# Exploring a nanobody interface, substitution by substitution

The target is a barrier-to-autointegration factor-like protein from Pancrustacea.

Target sequence: MSSTSQKHRNFVAEPMGEKPVTELAGVGEVLGSRLESQGFDKASVVLGQFLVLKKNKELFQDWMKDVCGANTKQSSDCYQCLSDWCDEFL

Starting nanobody, numbered sequentially along the chain: QLQLVESGGGLVQAGGSLRLSCTASGSTDIMGWFRQGPGKEREFVATIFLEIGFTYYADSVKGRFTISRDNAKNTLYLQMNSLKSEDTAVYYCAALSLSDGIGFVWGKGTRVTVSS

A model of the two together, with the target as the first chain:
């Protein structure tokens, strides 16, 4: 079990709203810029992909690698952030 | 309420091609195709983000299948080329709306049978 970051805790503390993709755990300025250049500018759009892939971790991580070059830690952090958010609000 | 209607399934010989269609009755943000083969779990095939046109494919179909959308007709397509017997499945259209509450919907499916 990995520890959660402050970024993770901040994100899961409230409804997602119109938060930019860079508020997701694991998504800093570099990954955020790459996601935004592909049209993934809001966290809700990344959540959409997470849900359409039926929360499959391997598929989601493969997608993040393909869309923005995320490494395993970055995509795992983002996955857990979205999963925990869904547990709280969905 | 959002409805999805698939069509285009049928019997095709290995190596052949087939094009599936899915018409949505309303606005959606992400659409995709899933499939369920005999005795298997439903698995991911392809997705498309409709606004930006970004596509993503399962490894097993990359290079053979193409997902696309006709915006004017609100219709999603799956062009399936170089079909193999392992592509035999019921193919399901799926859609996700991110506005006005998150909604995920399945179609009823269309059967594709690939014979050798």
């Amino acid at each position: 079990m990995s520890s959660t970051s402050q970024k993770h805790r901040n994100f899961v503390a409230e409804p997602m709203g119109e938060k930019p993709v860079t508020e997701l755990a694991g998504v800093g300025e570099v990954l955020g810029s790459r996601l935004e250049s592909q049209g993934f500018d809001k966290a809700s759009v990344v959540l959409g992909q997470f849900l359409v892939l039926k929360k499959n971790k391997e598929l989601f991580q493969d997608w993040m690698k393909d869309v923005c070059g995320a490494n395993t830690k970055q995509s795992s952090d983002c996955y857990q952030c979205l999963s925990d958010w869904c547990d709280e609000f969905l | 309420q959002l409805q999805l209607v698939e069509s285009g399934g049928g019997l095709v010989q290995a190596g052949g091609s087939l094009r599936l269609s899915c018409t949505a009755s309303g606005s959606t943000d992400i659409m995709g195709w899933f499939r369920q083969g005999p005795g298997k779990e439903r698995e991911f095939v392809a997705t498309i983000f409709l606004e930006i046109g970004f596509t993503y494919y399962a490894d097993s179909v990359k290079g053979r299948f193409t997902i696309s959308r006709d915006n004017a007709k609100n219709t999603l397509y799956l062009q399936m080329n170089s079909l193999k017997s392992e592509d035999t499945a019921v193919y399901y259209c799926a859609a996700l709306s991110l506005s006005d509450g998150i909604g995920f919907v399945w179609g009823k499916g269309t059967r594709v049978t690939v014979s050798s």

All structures and binding outcomes here are computed predictions, not measurements.

## Trial 1: F49→Y

The substitution F49→Y, in the binder's second binding loop (CDR2), ranks far higher than the start. Phenylalanine rests against target F40, V45 and Q49. Tyrosine gives up Q49, keeps the others and hydrogen-bonds to the backbone of target V45. A ring that covers nonpolar surface while offering a hydroxyl seems to suit this spot, and the variant becomes the running best.

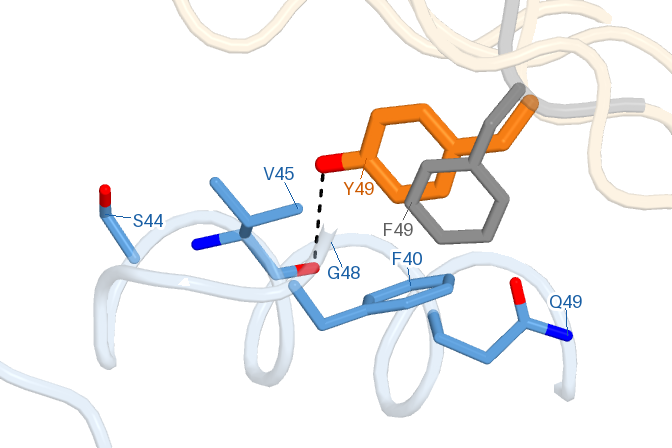
F49→Y near target F40, V45 and Q49, with the old side chain gray, the new one orange and target residues blue. In every panel, a dashed line is a polar contact in that particular model; some don't hold up in repeat predictions, and the text doesn't count them.

## Trial 2: Y56→K

Just past CDR2, Y56→K has a negative predicted effect. Like tyrosine, lysine touches target W63. It adds salt bridges to target D62 and D66, while binder K62 loses its own bridge to D66. The new charge pairing apparently cannot make up for the ring, so Y56 stays.

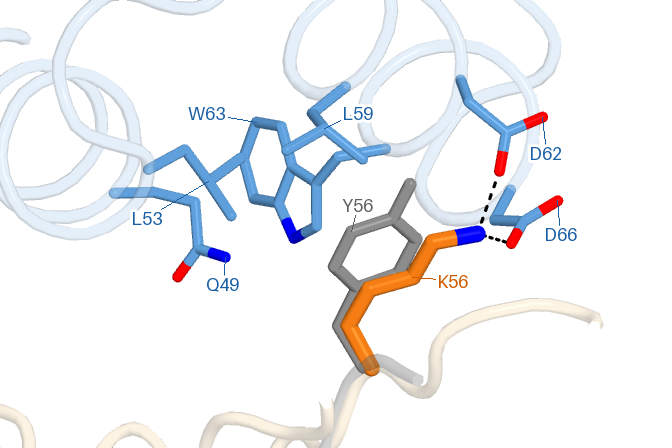
Y56→K beside target D62, W63 and D66.

## Trial 3: Y56→R

Y56→R ranks far lower than the running best. Tyrosine lies against target W63, but the arginine variant cannot be placed reliably, leaving no new contacts to interpret. Nearby acidic residues do not seem reason enough to put a positive charge here.

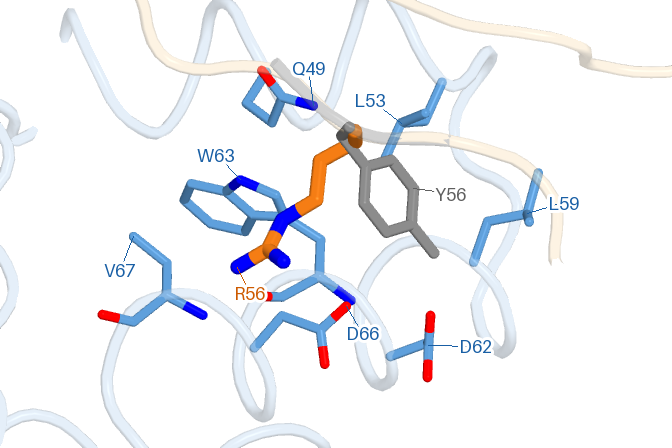
Y56→R laid onto the earlier design's pose, near target D62, W63 and D66.

## Trial 4: F54→Y

In CDR2, F54→Y is predicted to be helpful and joins the running best. Both rings meet target Q38, F40, W63 and V67, so the contacts do not explain the gain. The hydroxyl may simply suit these partly polar surroundings.

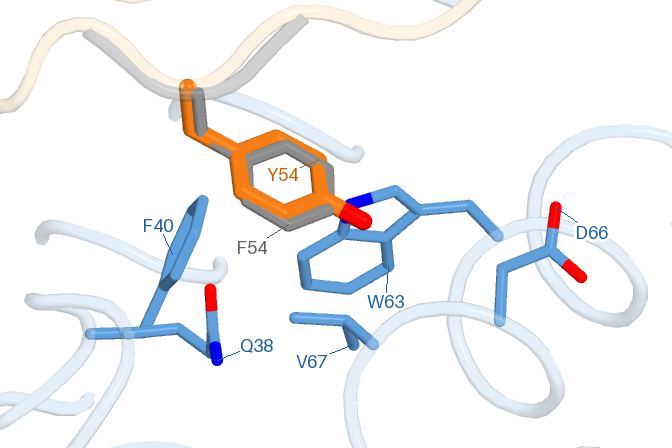
F54→Y among target Q38, F40, W63 and V67.

## Trial 5: I30→Y/G101→P

The pair I30→Y/G101→P, in CDR1 and CDR3 respectively, ranks better. Isoleucine touches target G48 and V52, while the longer tyrosine also reaches Q49 and hydrogen-bonds to the V45 backbone. Binder Y49 loses its bond to that backbone, and binder Y54 leaves target W63.

Neither glycine nor proline at 101 makes lasting contact with the target, though proline might stiffen the loop. The two effects cannot be separated, and both substitutions are carried forward.

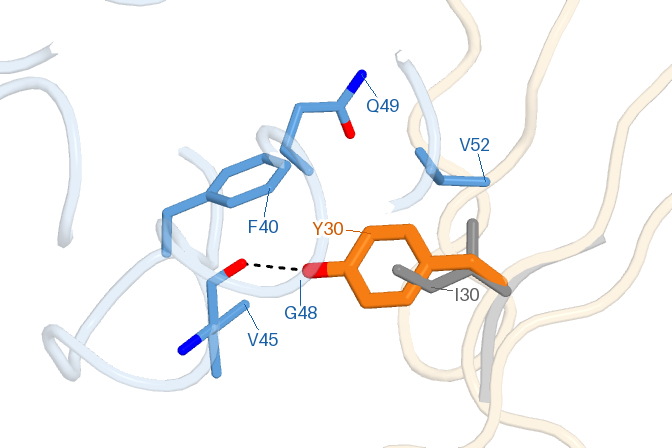
I30→Y with target V45, G48, Q49 and V52.

## Trial 6: I52→M

I52→M, in CDR2, is predicted to be harmless, ranking about level with the running best. Methionine keeps isoleucine's contact with target G39 and adds Q38. Binder Y49 also reaches target G39, and binder Y54 gains hydrogen bonds to target D66 and the V67 backbone. The extra contacts bring no clear benefit, so I52 stays.

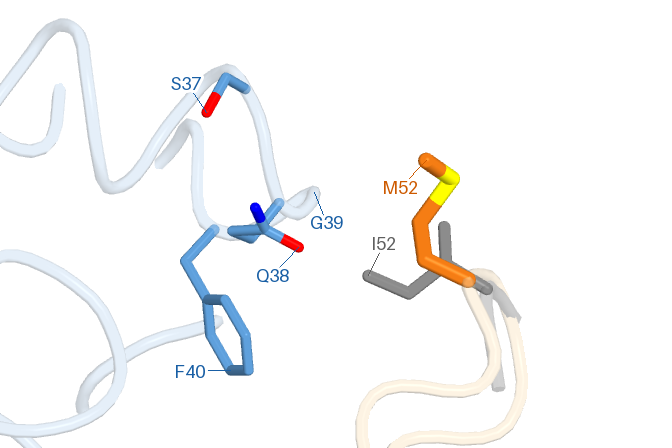
I52→M next to target Q38 and G39.

## Trial 7: Y49→N/L98→F

The predicted effect of Y49→N/L98→F is strongly negative. Where tyrosine covers target F40 and V45, asparagine only grazes V45. In CDR3, position 98 trades target G48 for L51. Other contacts rearrange too, with binder Y30 losing its hold on target V45 and Q49. The missing ring at 49 is a plausible cause, but either substitution could contribute, and neither is kept.

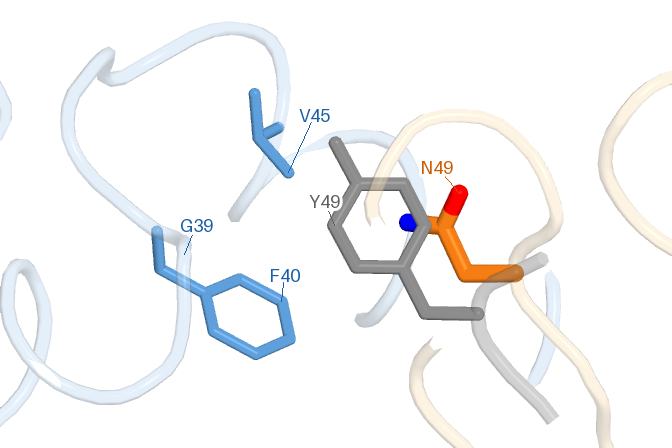
Y49→N facing target G39, F40 and V45.

## Trial 8: Y49→L

On its own, Y49→L ranks far worse. Leucine retains tyrosine's contact with target F40 but loses V45. Binder Y30 and Y54 gain hydrogen bonds, while binder Y56 loses its contacts with target L53, L59 and D62. Hydrophobicity alone seems insufficient at 49, where tyrosine's reach may help seat the neighboring residues.

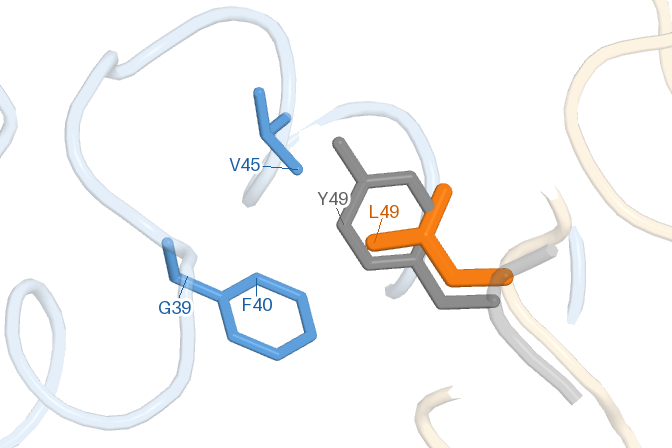
Y49→L alongside target F40 and V45.

## Trial 9: F104→I

Near the end of CDR3, F104→I has a roughly neutral predicted effect. Isoleucine meets target V52 and K54 as phenylalanine does, suggesting that a ring is optional here. Binder L98 shifts from target G48 to V45, and binder I102 leaves target L90. The running best keeps F104.

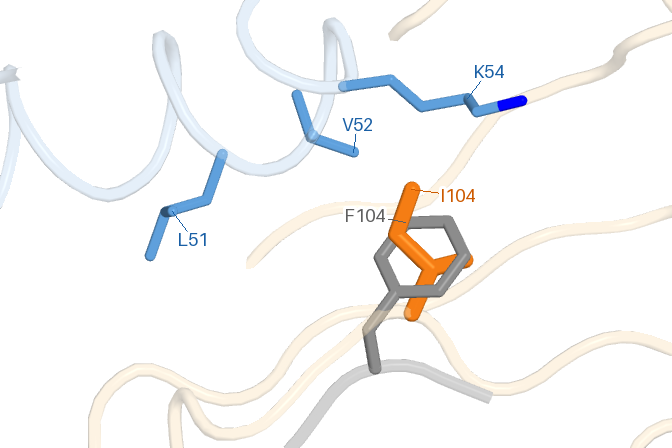
F104→I near target V52 and K54.

## Trial 10: Y56→N

Y56→N is predicted to be very harmful. In the running best, this tyrosine now lies against target L53, D62 and W63, with hydrogen bonds to D62 and the L59 backbone. The variant has no dependable modelled placement. Asparagine can form hydrogen bonds, but is probably too short to fill the same space.

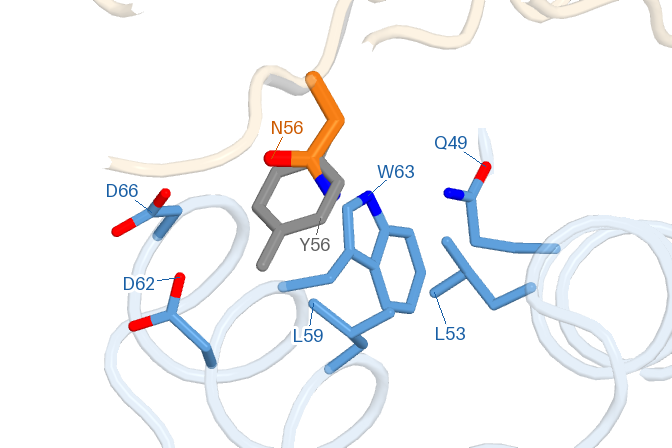
Y56→N overlaid on the earlier design's pose, with target L53, L59, D62 and W63.

## Trial 11: Y54→F/L96→Y

Together, Y54→F/L96→Y rank far lower. The ring at 54 keeps target F40 and V67 and adds Q38. In CDR3, leucine at 96 touches target G48, L51 and V52, whereas tyrosine misses V52. Binder Y30 and T47 gain contacts, but binder L98 and I102 lose target G48 and L90 respectively. The bulkier residue may displace CDR3, although this trial cannot divide the blame.

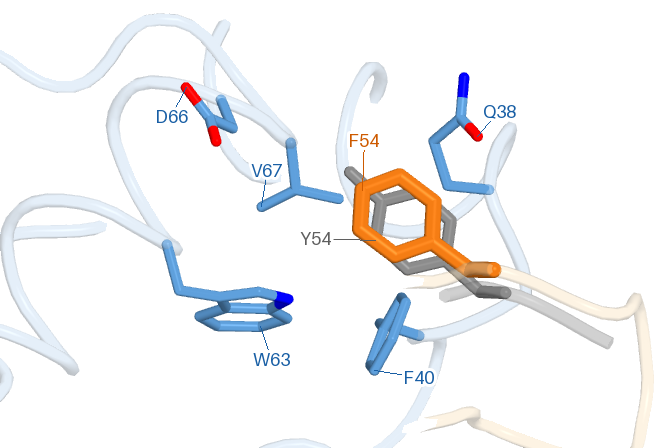
Y54→F with target Q38, F40 and V67.

## Trial 12: Y54→F/L96→G

Y54→F/L96→G also has a large negative predicted effect. The modelled complex is too uncertain to show what replaces the old contacts. Glycine removes the side chain that covers target G48, L51 and V52 and may loosen CDR3, but the lost hydroxyl at 54 could matter too.

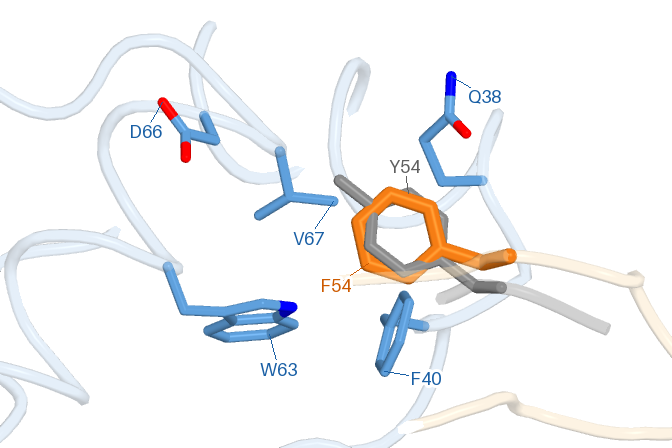
Y54→F beside target F40, W63 and V67.

## Trial 13: Y56→I

With Y56→I, the design ranks far worse, and no trustworthy arrangement on the target emerges. Isoleucine's side chain cannot make tyrosine's hydrogen bonds to target L59 and D62, and its short, branched shape probably fits poorly against W63.

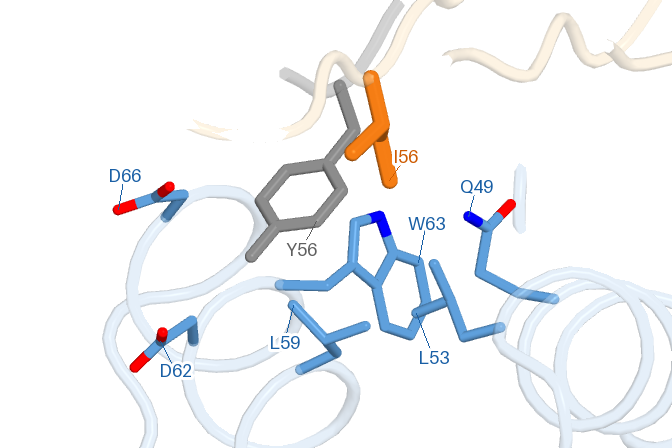
Y56→I among target L53, L59, D62 and W63.

## Trial 14: Y56→M/F104→L

The combination Y56→M/F104→L is predicted to be harmful. Methionine nestles against target L53, L59 and W63 but lacks tyrosine's hydrogen bonds. Leucine at 104 preserves the contacts with target V52 and K54. Binder D59 also moves away from the like-charged target D62, without rescuing the design. Since 104 tolerates isoleucine, position 56 is the likelier cause, though neither substitution is tested alone.

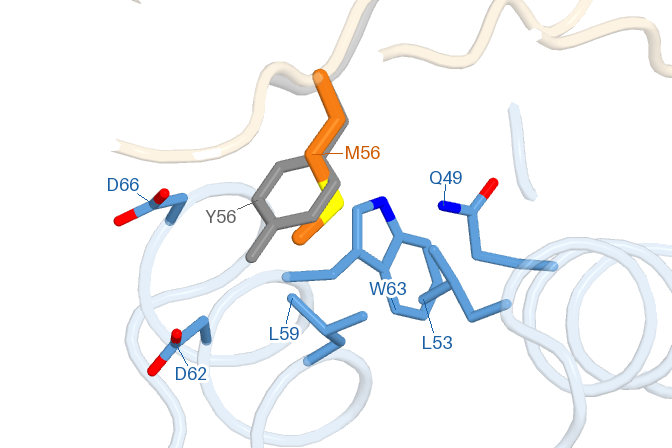
Y56→M near target L53, L59 and W63.

## Trial 15: Y54→F

By itself, Y54→F ranks lower, in agreement with trial 4. Either ring touches target F40 and V67, so the contacts again leave the preference unexplained. The drop is smaller than in trials 11 and 12, which suggests that tyrosine and glycine at 96 each add a cost of their own.

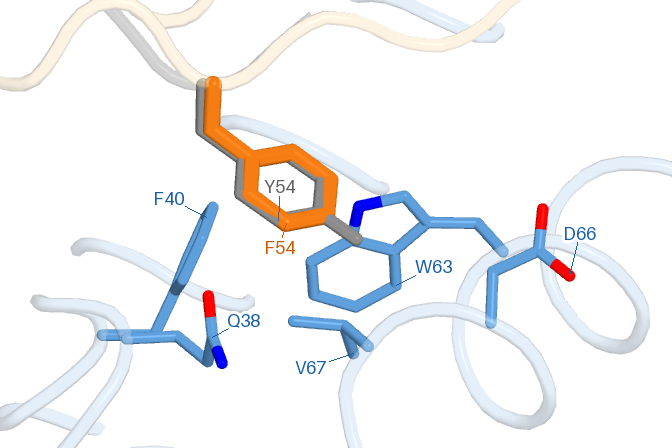
Y54→F facing target F40, D66 and V67.

## Trial 16: I52→H/L96→Y

For I52→H/L96→Y, the predicted effect is negative. Histidine keeps the contact with target G39, adds Q38 and hydrogen-bonds to its backbone. Tyrosine at 96 repeats the pattern of trial 11: it loses target V52, while binder L98 and I102 lose target G48 and L90. A disturbed CDR3 may outweigh the new contacts in CDR2, but histidine's own effect is unknown.

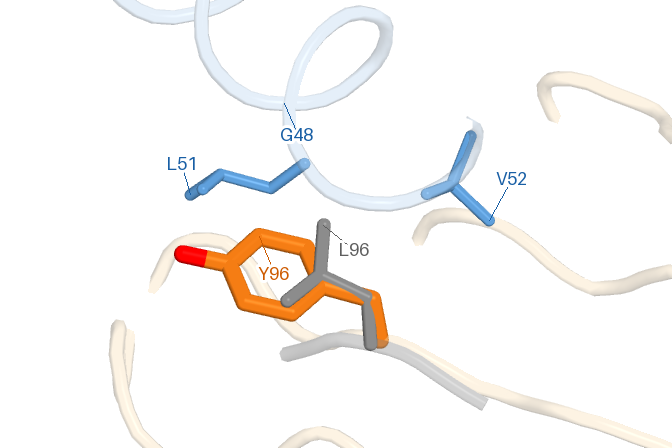
L96→Y next to target G48, L51 and V52.

## Trial 17: F104→Y

F104→Y ranks worse than the running best. Both rings lean on target V52 and K54, so the contacts offer no explanation. One possibility is that the hydroxyl is partly shielded from water without finding a hydrogen-bond partner.

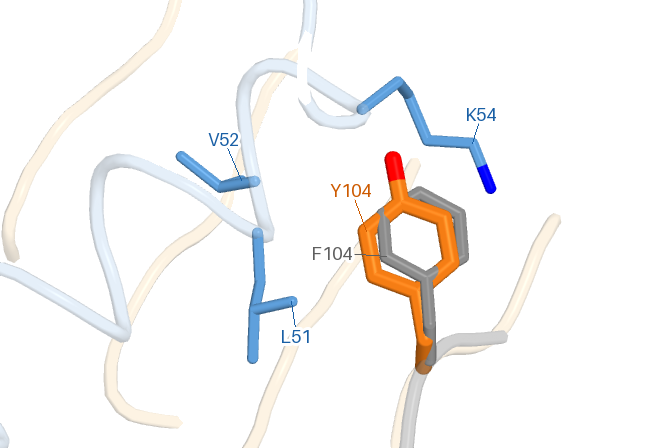
F104→Y with target L51, V52 and K54.

## Trial 18: Y56→R

Applied to the current running best, Y56→R again ranks far lower and yields no reliable pose. The substitutions adopted since trial 3 do not rescue it. Flexible, charged arginine probably cannot reproduce tyrosine's fit among target L53, L59, D62 and W63.

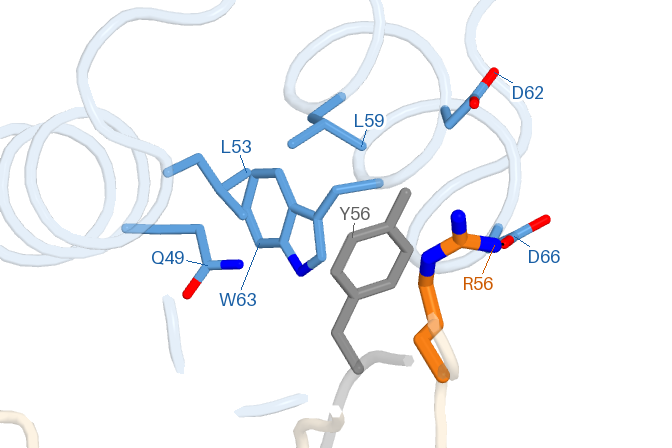
Y56→R alongside target L53, L59, D62 and W63.

## Trial 19: L98→T

L98→T is predicted to be strongly harmful. Leucine sits over target G48, whereas the threonine variant's position on the target is uncertain. Glycine leaves an open patch on a helix, which leucine may cover much better than a shorter, more polar residue.

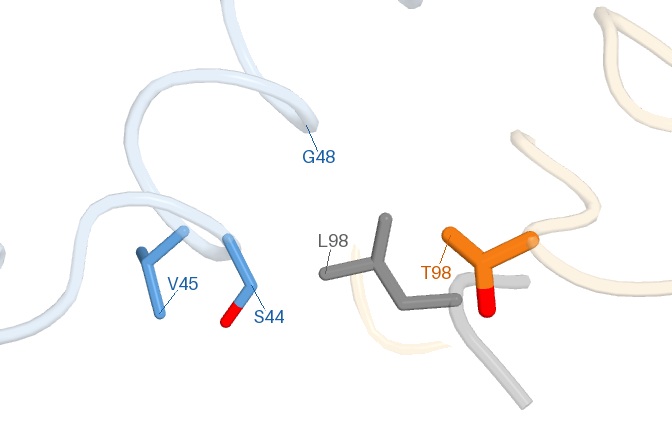
L98→T placed on the earlier design's pose, near target S44, V45 and G48.

## The final design

The best design overall comes from trial 5 and carries I30→Y/F49→Y/F54→Y/G101→P. It ranks far higher than the start, and its interface is predicted with confidence.

Final sequence: QLQLVESGGGLVQAGGSLRLSCTASGSTDYMGWFRQGPGKEREFVATIYLEIGYTYYADSVKGRFTISRDNAKNTLYLQMNSLKSEDTAVYYCAALSLSDPIGFVWGKGTRVTVSS

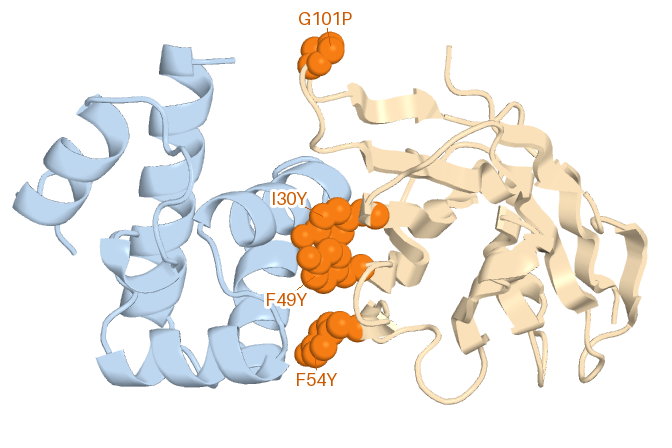
The whole final complex, with the target pale blue, the binder pale orange and side chains that differ from the start as orange spheres.

## What this target wants from a binder

The predictions favor tyrosines where nonpolar surface meets polar groups. Binder Y49 covers target F40 and V45, and binder Y54 covers target F40 and V67, each outranking phenylalanine. Binder Y56 combines packing against target L53 and W63 with hydrogen bonds to L59 and D62, and every variant that replaces it ranks lower. Binder Y30 lies along the target helix bearing V45 to V52, though its benefit is seen only together with P101.

Along that same helix, the predictions favor nonpolar CDR3 side chains: leucines at 96 and 98 over the patch of target G48, L51 and V52, and phenylalanine or isoleucine at 104. In CDR2, position 52 accepts isoleucine or methionine.

They argue against trading binder Y56 for a positive charge, shrinking 49 or 98, putting tyrosine or glycine at 96, or adding a hydroxyl at 104. Extra contacts alone do not ensure a higher rank, and the fit of each side chain appears to matter more.